# A minibinder against a RelE/ParE family toxin

The starting design was a 63-residue minibinder that laid a helix against the helical face of its target and ran a loop alongside one of the target's strands. That target was a type II toxin-antitoxin system RelE/ParE family toxin from Sphingobacteriaceae.

Target sequence: MITYKTVLYLKAQRELSKSYEWYEKQKSGLGEKFINQVKLDFQVIAKNPKHYPNKASKYREFVMKNYPYLIIYEIDEVNNEILIASIFHEKRNPKLK

Starting binder: MKKKKFKSEEERELFQIRFFRKIFPDYGGIVVDSPEERRKLRENDKEFQKKYPDLPPVKFKGD

A model of the two together, with the target as the first chain:
Amino acid sequence: MITYKTVLYLKAQRELSKSYEWYEKQKSGLGEKFINQVKLDFQVIAKNPKHYPNKASKYREFVMKNYPYLIIYEIDEVNNEILIASIFHEKRNPKLK
Amino acid sequence: MKKKKFKSEEERELFQIRFFRKIFPDYGGIVVDSPEERRKLRENDKEFQKKYPDLPPVKFKGD
């Protein structure tokens, strides 16, 4: 059984940090709930990383459960790693912040 | 990432990187494409670790 490690590009790390802070500003504890869902979704991706679609590129898209984000990643087959390139907020309206 | 106030964005970033490392047990580290940014982050992490010795250091891919 191949186990994939999850590696984050610094951009993705920064996006996660900004989203965590945003949710914590809404209510204490919501950032933790968000990050726990990210953790679960990373684990889902890692178990079957080729299952999720790409659009004519090396990057694949995973729709985050219960949150309006796309997890953009690529697979490093040589090192058995999932490289998280971006945690992209699909439809957040700045006025609704 | 409790309700901490940080002196700088660099301190906040280093704490958040460490926080996420603790949350993601299958974590392989971060990738920093710019060698200069990676070097700067490593230098800043050494100073940060003096302030917070109980936290593990930033993990870079391949460490």

The binder's Phe20, in its first helix, and Phe24, just beyond it, rested on a largely hydrophobic surface around target Leu16 and Ile35. Loop residues 26 to 31 formed backbone hydrogen bonds with target Thr6, Leu8 and Leu10. The binder's Glu13 and Glu37 made salt bridges with target Arg14, and its Lys61 made one with target Glu81.

All structures and changes in binding described here were computed, not measured. Each variant was built on the current lead, initially the starting design, and compared with it. Changed residues always belong to the binder.

## The pairing loop and the first helix

Valine in place of Gly29, with methionine in place of Val31, was predicted to weaken binding. Both loop residues kept their backbone bonds and gained packing against target Val7, but Ile23 lost target Ile35 and Phe24 lost target Val38. Extra bulk along the strand may have shifted the neighboring hydrophobic group.

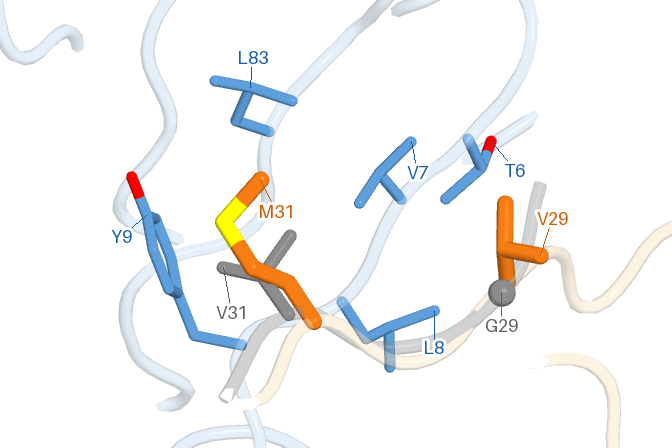
Val29 and Met31 near target Thr6, Val7, Leu8 and Tyr9, with old side chains in gray, new ones in orange and target residues in blue. Each close-up shows one of several predicted models, with close polar atoms joined by dashes; only those that persist from model to model count as bonds in the text.

Threonine in place of Phe20, together with tyrosine in place of Ile30, ranked far lower. The binder could no longer be placed reliably. Phe20 had covered target Gln13, Leu16, Ser17 and Ile35, probably too much for a small polar residue to span, though Tyr30 may also have contributed.

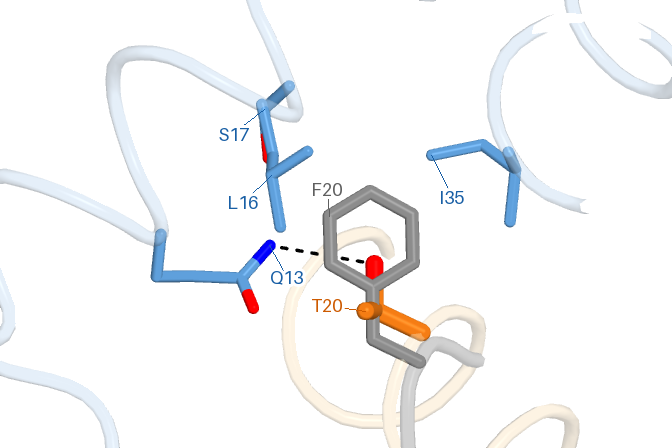
Threonine in place of Phe20, with target Gln13, Leu16, Ser17 and Ile35.

Methionine in place of Phe19 and phenylalanine in place of Ile30 were predicted to be neutral as a pair, and neither was kept. Previously peripheral, these positions now reached target Tyr20, and target Leu8, Leu10 and Gln13, respectively. Phe24's loss of target Val38 and Lys39 may have offset those gains.

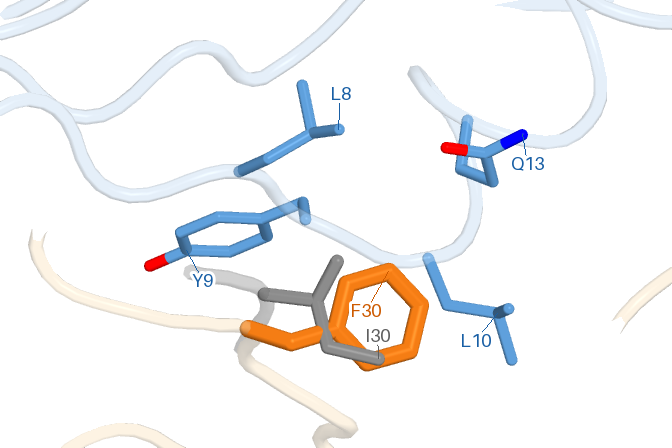
Phenylalanine in place of Ile30, beside target Leu8, Tyr9, Leu10 and Gln13.

With histidine in place of Phe20 alone, the binder was predicted to bind more weakly. The imidazole still lay against target Leu16, Ser17 and Ile35 and hydrogen-bonded to target Gln13. That bond apparently did not repay the cost of putting a smaller, more polar ring against aliphatic side chains.

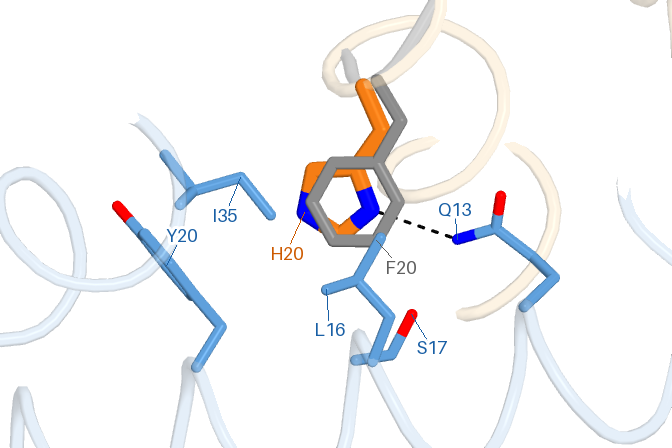
Histidine in place of Phe20, among target Gln13, Leu16, Ser17, Tyr20 and Ile35.

Tryptophan in place of Glu13, plus methionine in place of Gln16, was predicted to destabilize the complex. Trp13 lay against target Leu10 and Arg14 but gave up the salt bridge. Met16 traded hydrogen bonds to target Ser17 and Glu21 for packing with target Ser17, Tyr20 and Ile35. The added packing seemingly fell short of replacing the polar contacts.

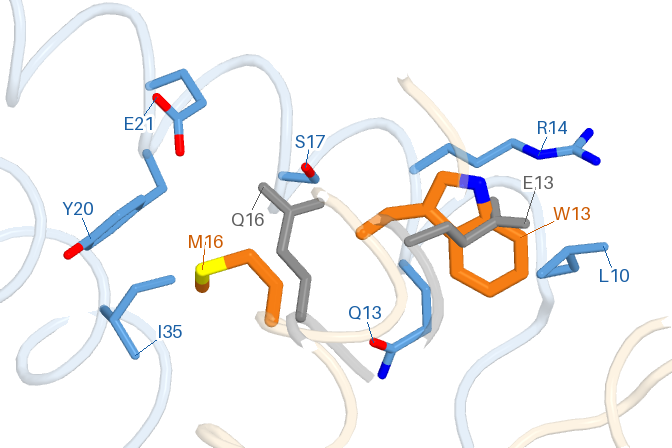
Trp13 and Met16, with target Leu10, Arg14, Ser17, Tyr20 and Glu21.

Glutamine in place of Glu13 and tyrosine in place of Phe24 were together predicted to diminish binding. The bridge to target Arg14 disappeared. Whereas Phe24 had touched target Leu16, Ile35, Val38, Lys39 and Phe42, tyrosine retained only Lys39, suggesting that its hydroxyl was poorly accommodated in this hydrophobic site.

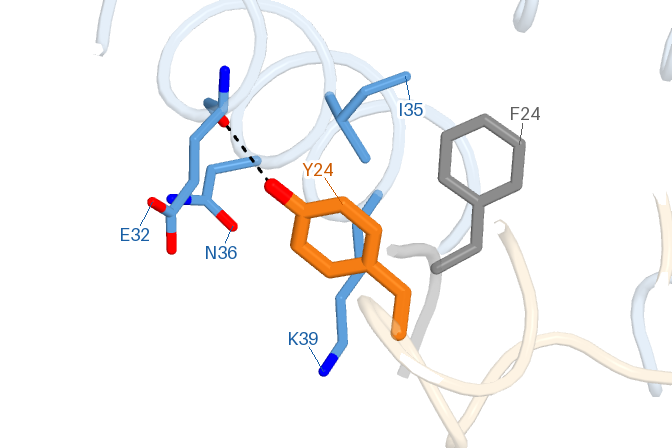
Tyrosine in place of Phe24 near target Glu32, Ile35, Asn36 and Lys39, with the old binder overlaid on the new pose.

A variant with glutamine in place of Glu13, phenylalanine in place of Gln16 and leucine in place of Val31 was predicted to bind more tightly, and became the current lead. Phe16 replaced hydrogen bonding with a ring laid across target Ser17, Tyr20 and Glu21. Leu31 kept its backbone bonds and contact with target Tyr9 while reaching target Val7. Either gain could have outweighed the salt bridge lost at position 13.

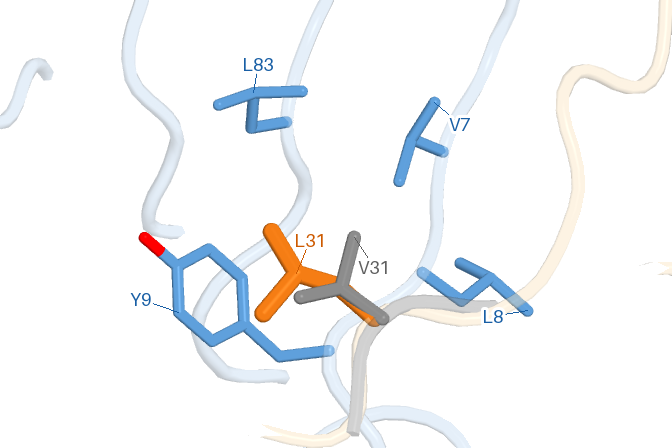
Leucine in place of Val31, beside target Val7, Leu8, Tyr9 and Leu83.

## Around target Leu10 and the hydrophobic surface

Leucine in place of Phe20, glutamine in place of Ile30 and glutamine in place of Glu37 were predicted to be strongly deleterious in combination. No dependable binding arrangement emerged. The variant had removed a central ring, a hydrophobic partner of target Leu10 and the remaining acid bridging to target Arg14, so the blame could not be apportioned.

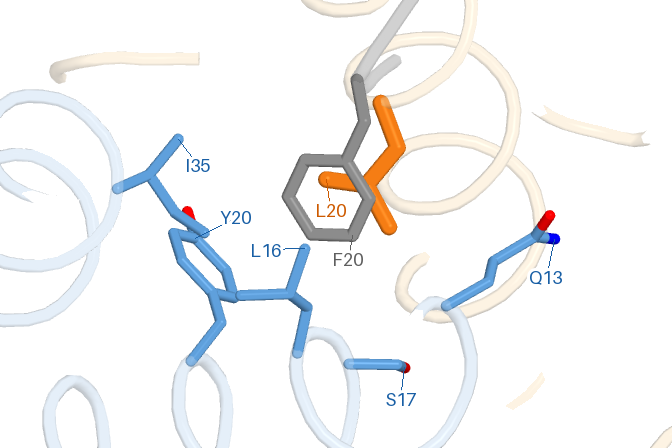
Leucine in place of Phe20, with target Gln13, Leu16, Ser17, Tyr20 and Ile35.

Methionine in place of Leu31, paired with valine in place of Leu41, ranked much lower. Met31 kept the backbone pairing but lost target Val7, while the shorter Val41, in the second helix, only grazed target Leu10. Phe20 also lost target Ser17 and Ile35, hinting that the binder had settled differently.

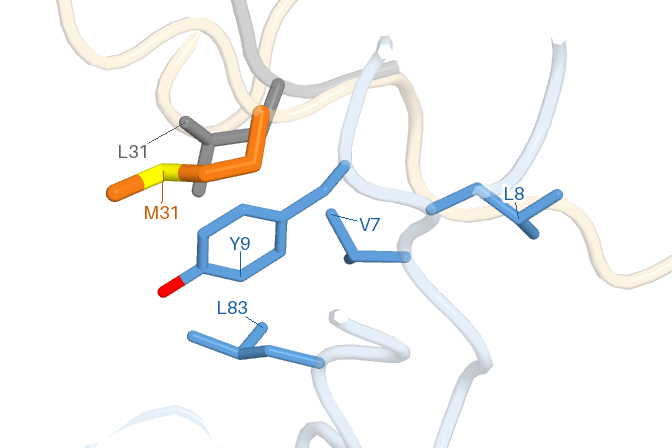
Methionine in place of Leu31, near target Val7, Leu8, Tyr9 and Leu83.

Leucine in place of Phe19 and valine in place of Tyr27 gave a variant predicted to bind more weakly. Leu19 still met target Tyr20, and Val27 touched target Thr6 as well as Leu8. However, Asp26 lost its backbone bond to target Thr6, so the branched neighbor may have disturbed the strand pairing.

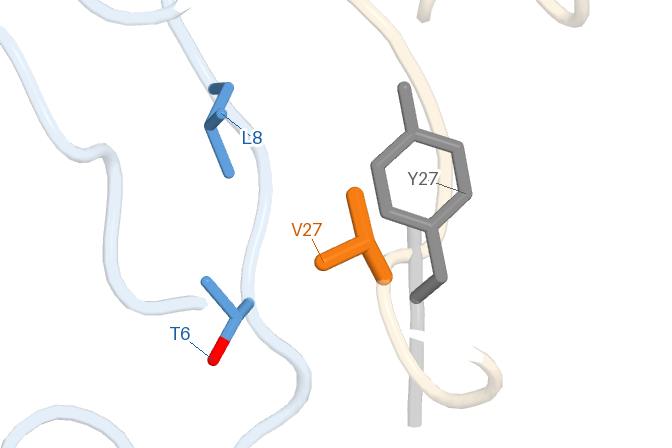
Valine in place of Tyr27, beside target Thr6 and Leu8.

On its own, asparagine in place of Phe24 was predicted to destabilize the complex severely. The amide hydrogen-bonded to the backbone of target Thr6, abandoning target Leu8, Leu16, Val38, Lys39 and Phe42, and Phe20 slipped off target Ile35. The ring probably both filled this hydrophobic site and held the helix in position.

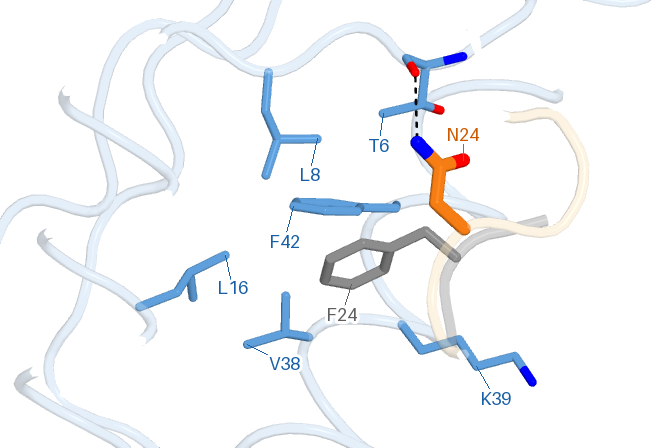
Asparagine in place of Phe24, with target Thr6, Leu8, Leu16, Val38, Lys39 and Phe42.

## The strand edge and its flanks

Glutamate in place of Gln13, with asparagine in place of Asp26, was predicted to boost binding, and both were carried forward. Glu13 restored the salt bridge to target Arg14. Asn26 kept the backbone bond to target Thr6, leaned on target Lys5 and bonded to the backbone of target Tyr4, plausibly because an amide can donate a hydrogen bond where a carboxylate cannot. Their separate contributions were not resolved.

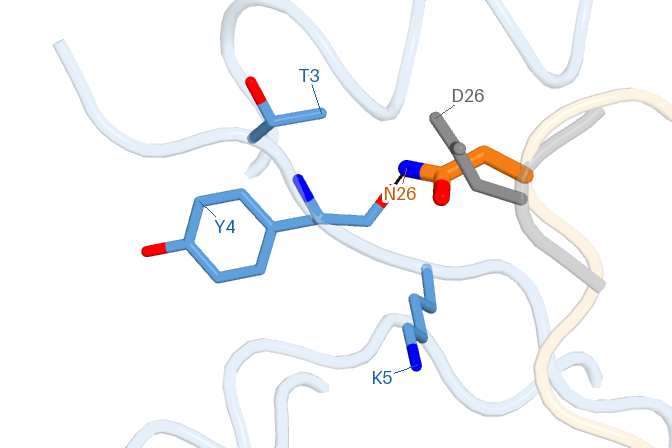
Asparagine in place of Asp26, near target Thr3, Tyr4 and Lys5.

Arginine in place of Leu31 ranked about level with the current lead, which was retained. Contact with target Val7 went, but the backbone bonds and packing with target Tyr9 persisted. Arginine's aliphatic stem presumably sufficed, making the Val7 contact look dispensable.

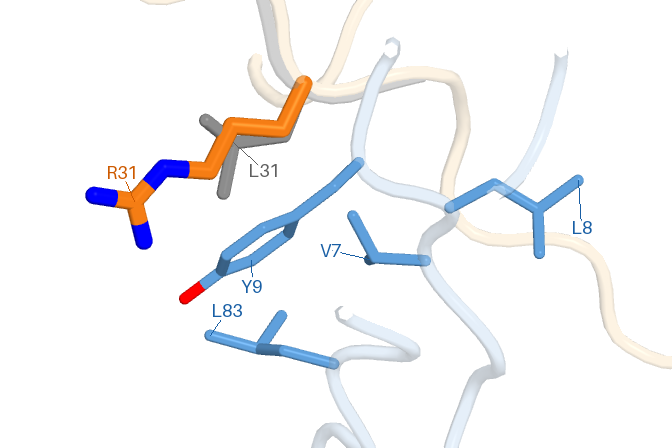
Arginine in place of Leu31, beside target Val7, Leu8, Tyr9 and Leu83.

Serine in place of Ile17, valine in place of Phe20 and aspartate in place of Asn26 were predicted to diminish binding sharply. Ser17 exchanged packing against target Gln13 for a hydrogen bond, Val20 made no lasting contact, and Asp26 lost target Tyr4 and Lys5. Emptying the Phe20 site was a likely contributor, in keeping with the histidine result.

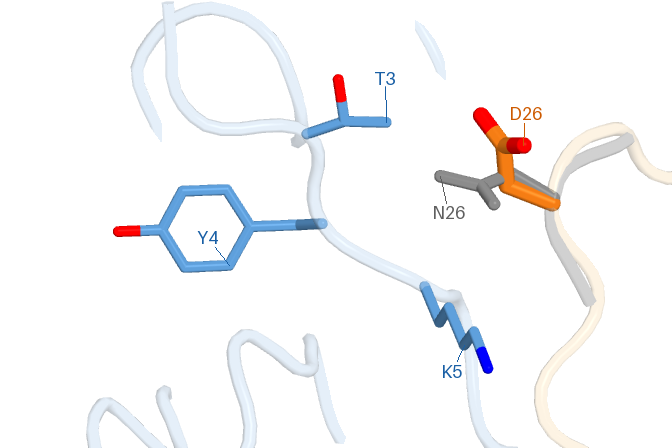
Aspartate in place of Asn26, with target Thr3, Tyr4 and Lys5.

Alanine in place of Gly29, glycine in place of Leu31 and serine in place of Lys61 ranked far lower. Ala29 kept its backbone bond to target Leu8, but Gly31 lost target Val7, Tyr9 and the bond to Leu10. Ser61 could not replace lysine's salt bridges to target Asp76 and Glu81. Packing and charge pairing along the strand both seem to have suffered.

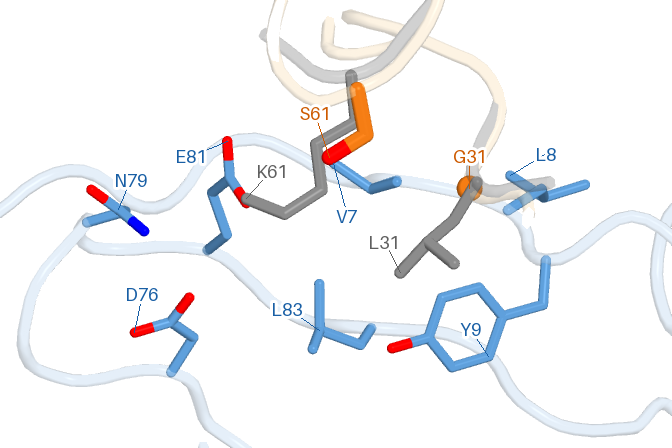
Gly31 and Ser61, with target Val7, Leu8, Tyr9, Asp76 and Glu81.

## The tail and the helix-loop face

Leucine in place of Phe60 was predicted to be beneficial, and this variant became the current lead. Neither side chain made steady contact from this position in the binder's tail. Elsewhere, Phe20 gained target Tyr20, while Asn26 lost target Tyr4 and Lys5. The contacts offered no clear explanation.

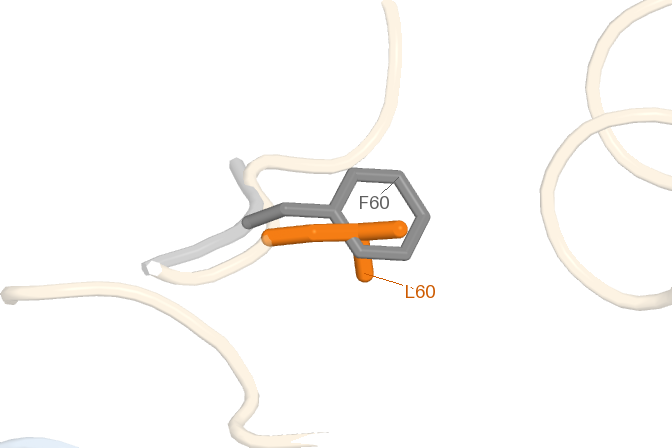
Leucine in place of Phe60, with no target residue near enough to draw.

With tyrosine in place of Phe16, leucine in place of Ile17 and aspartate in place of Asn26, the binder was predicted to bind much more weakly. Tyr16 gained a hydrogen bond to target Glu21 but lost the backbone bond to target Gln13, while positions 17 and 26 kept their contacts. Phe20 lost target Tyr20 and Phe24 lost target Leu8, but these shifts hardly explained so large a drop.

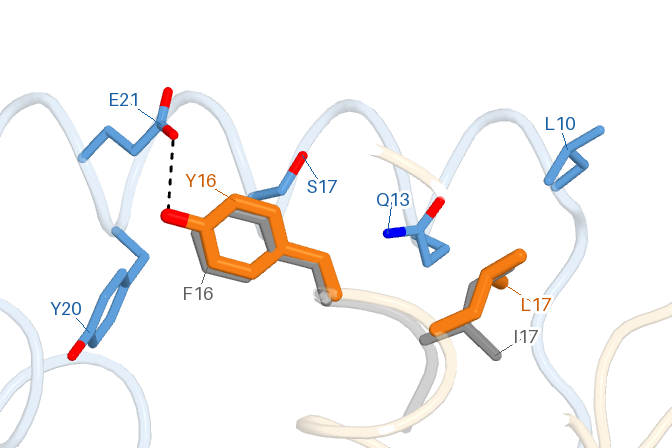
Tyr16 and Leu17, near target Leu10, Gln13, Ser17, Tyr20 and Glu21.

Asparagine in place of Phe24, glycine in place of Asn26 and lysine in place of Leu31 were predicted to be highly deleterious together. The backbone pairing survived, and Lys31 lost target Val7 but still touched Tyr9, as arginine had. Asn24 retained only target Lys39 and was the likeliest cause, given its earlier effect alone.

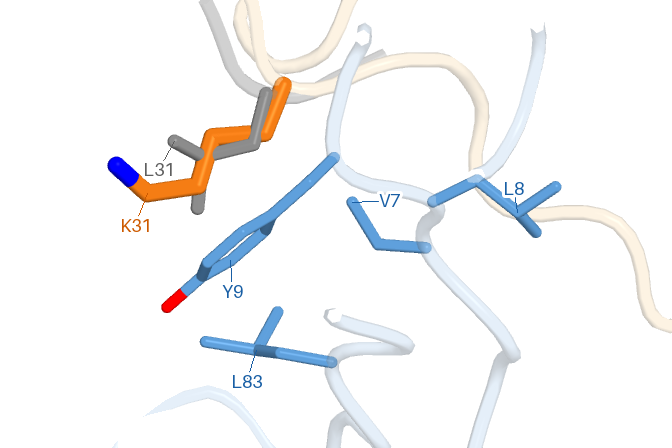
Lysine in place of Leu31, beside target Val7, Leu8, Tyr9 and Leu83.

## The final design and what the target wants

The best design overall carried Phe16, Asn26, Leu31 and Leu60, with the original Glu13 restored. It ranked far higher than the start, and its interface was predicted with confidence.

Final binder: MKKKKFKSEEERELFFIRFFRKIFPNYGGILVDSPEERRKLRENDKEFQKKYPDLPPVKLKGD

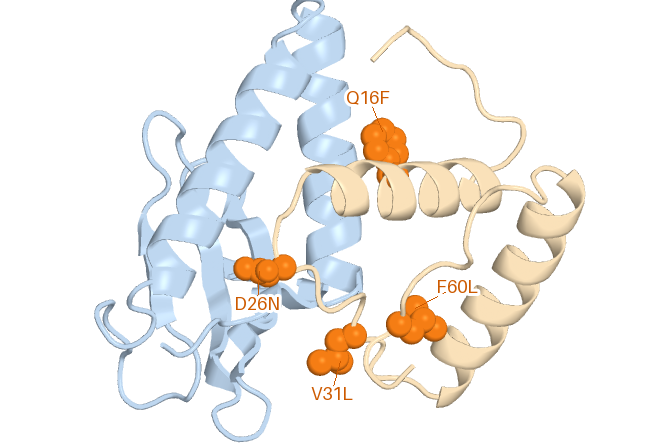
The whole final complex, with the target in pale blue, the binder in pale orange and side chains that differ from the start as orange spheres.

The predictions favor phenylalanines at binder positions 20 and 24, covering the hydrophobic surface around target Leu16, Ile35, Val38 and Phe42. They also favor a loop that pairs its backbone with target Thr6, Leu8 and Leu10, keeping glycine at 29 and offering target Tyr9 a side chain such as leucine or arginine at 31.

On evidence from combined changes, the preferred surroundings are phenylalanine at 16 against target Tyr20, asparagine at 26, glutamates at 13 and 37 facing target Arg14, and lysine at 61 facing target Glu81. Leucine is favored at 60 for reasons that remain unclear. Above all, the predictions argue against smaller or more polar residues at 20 and 24, even when they offer a new hydrogen bond.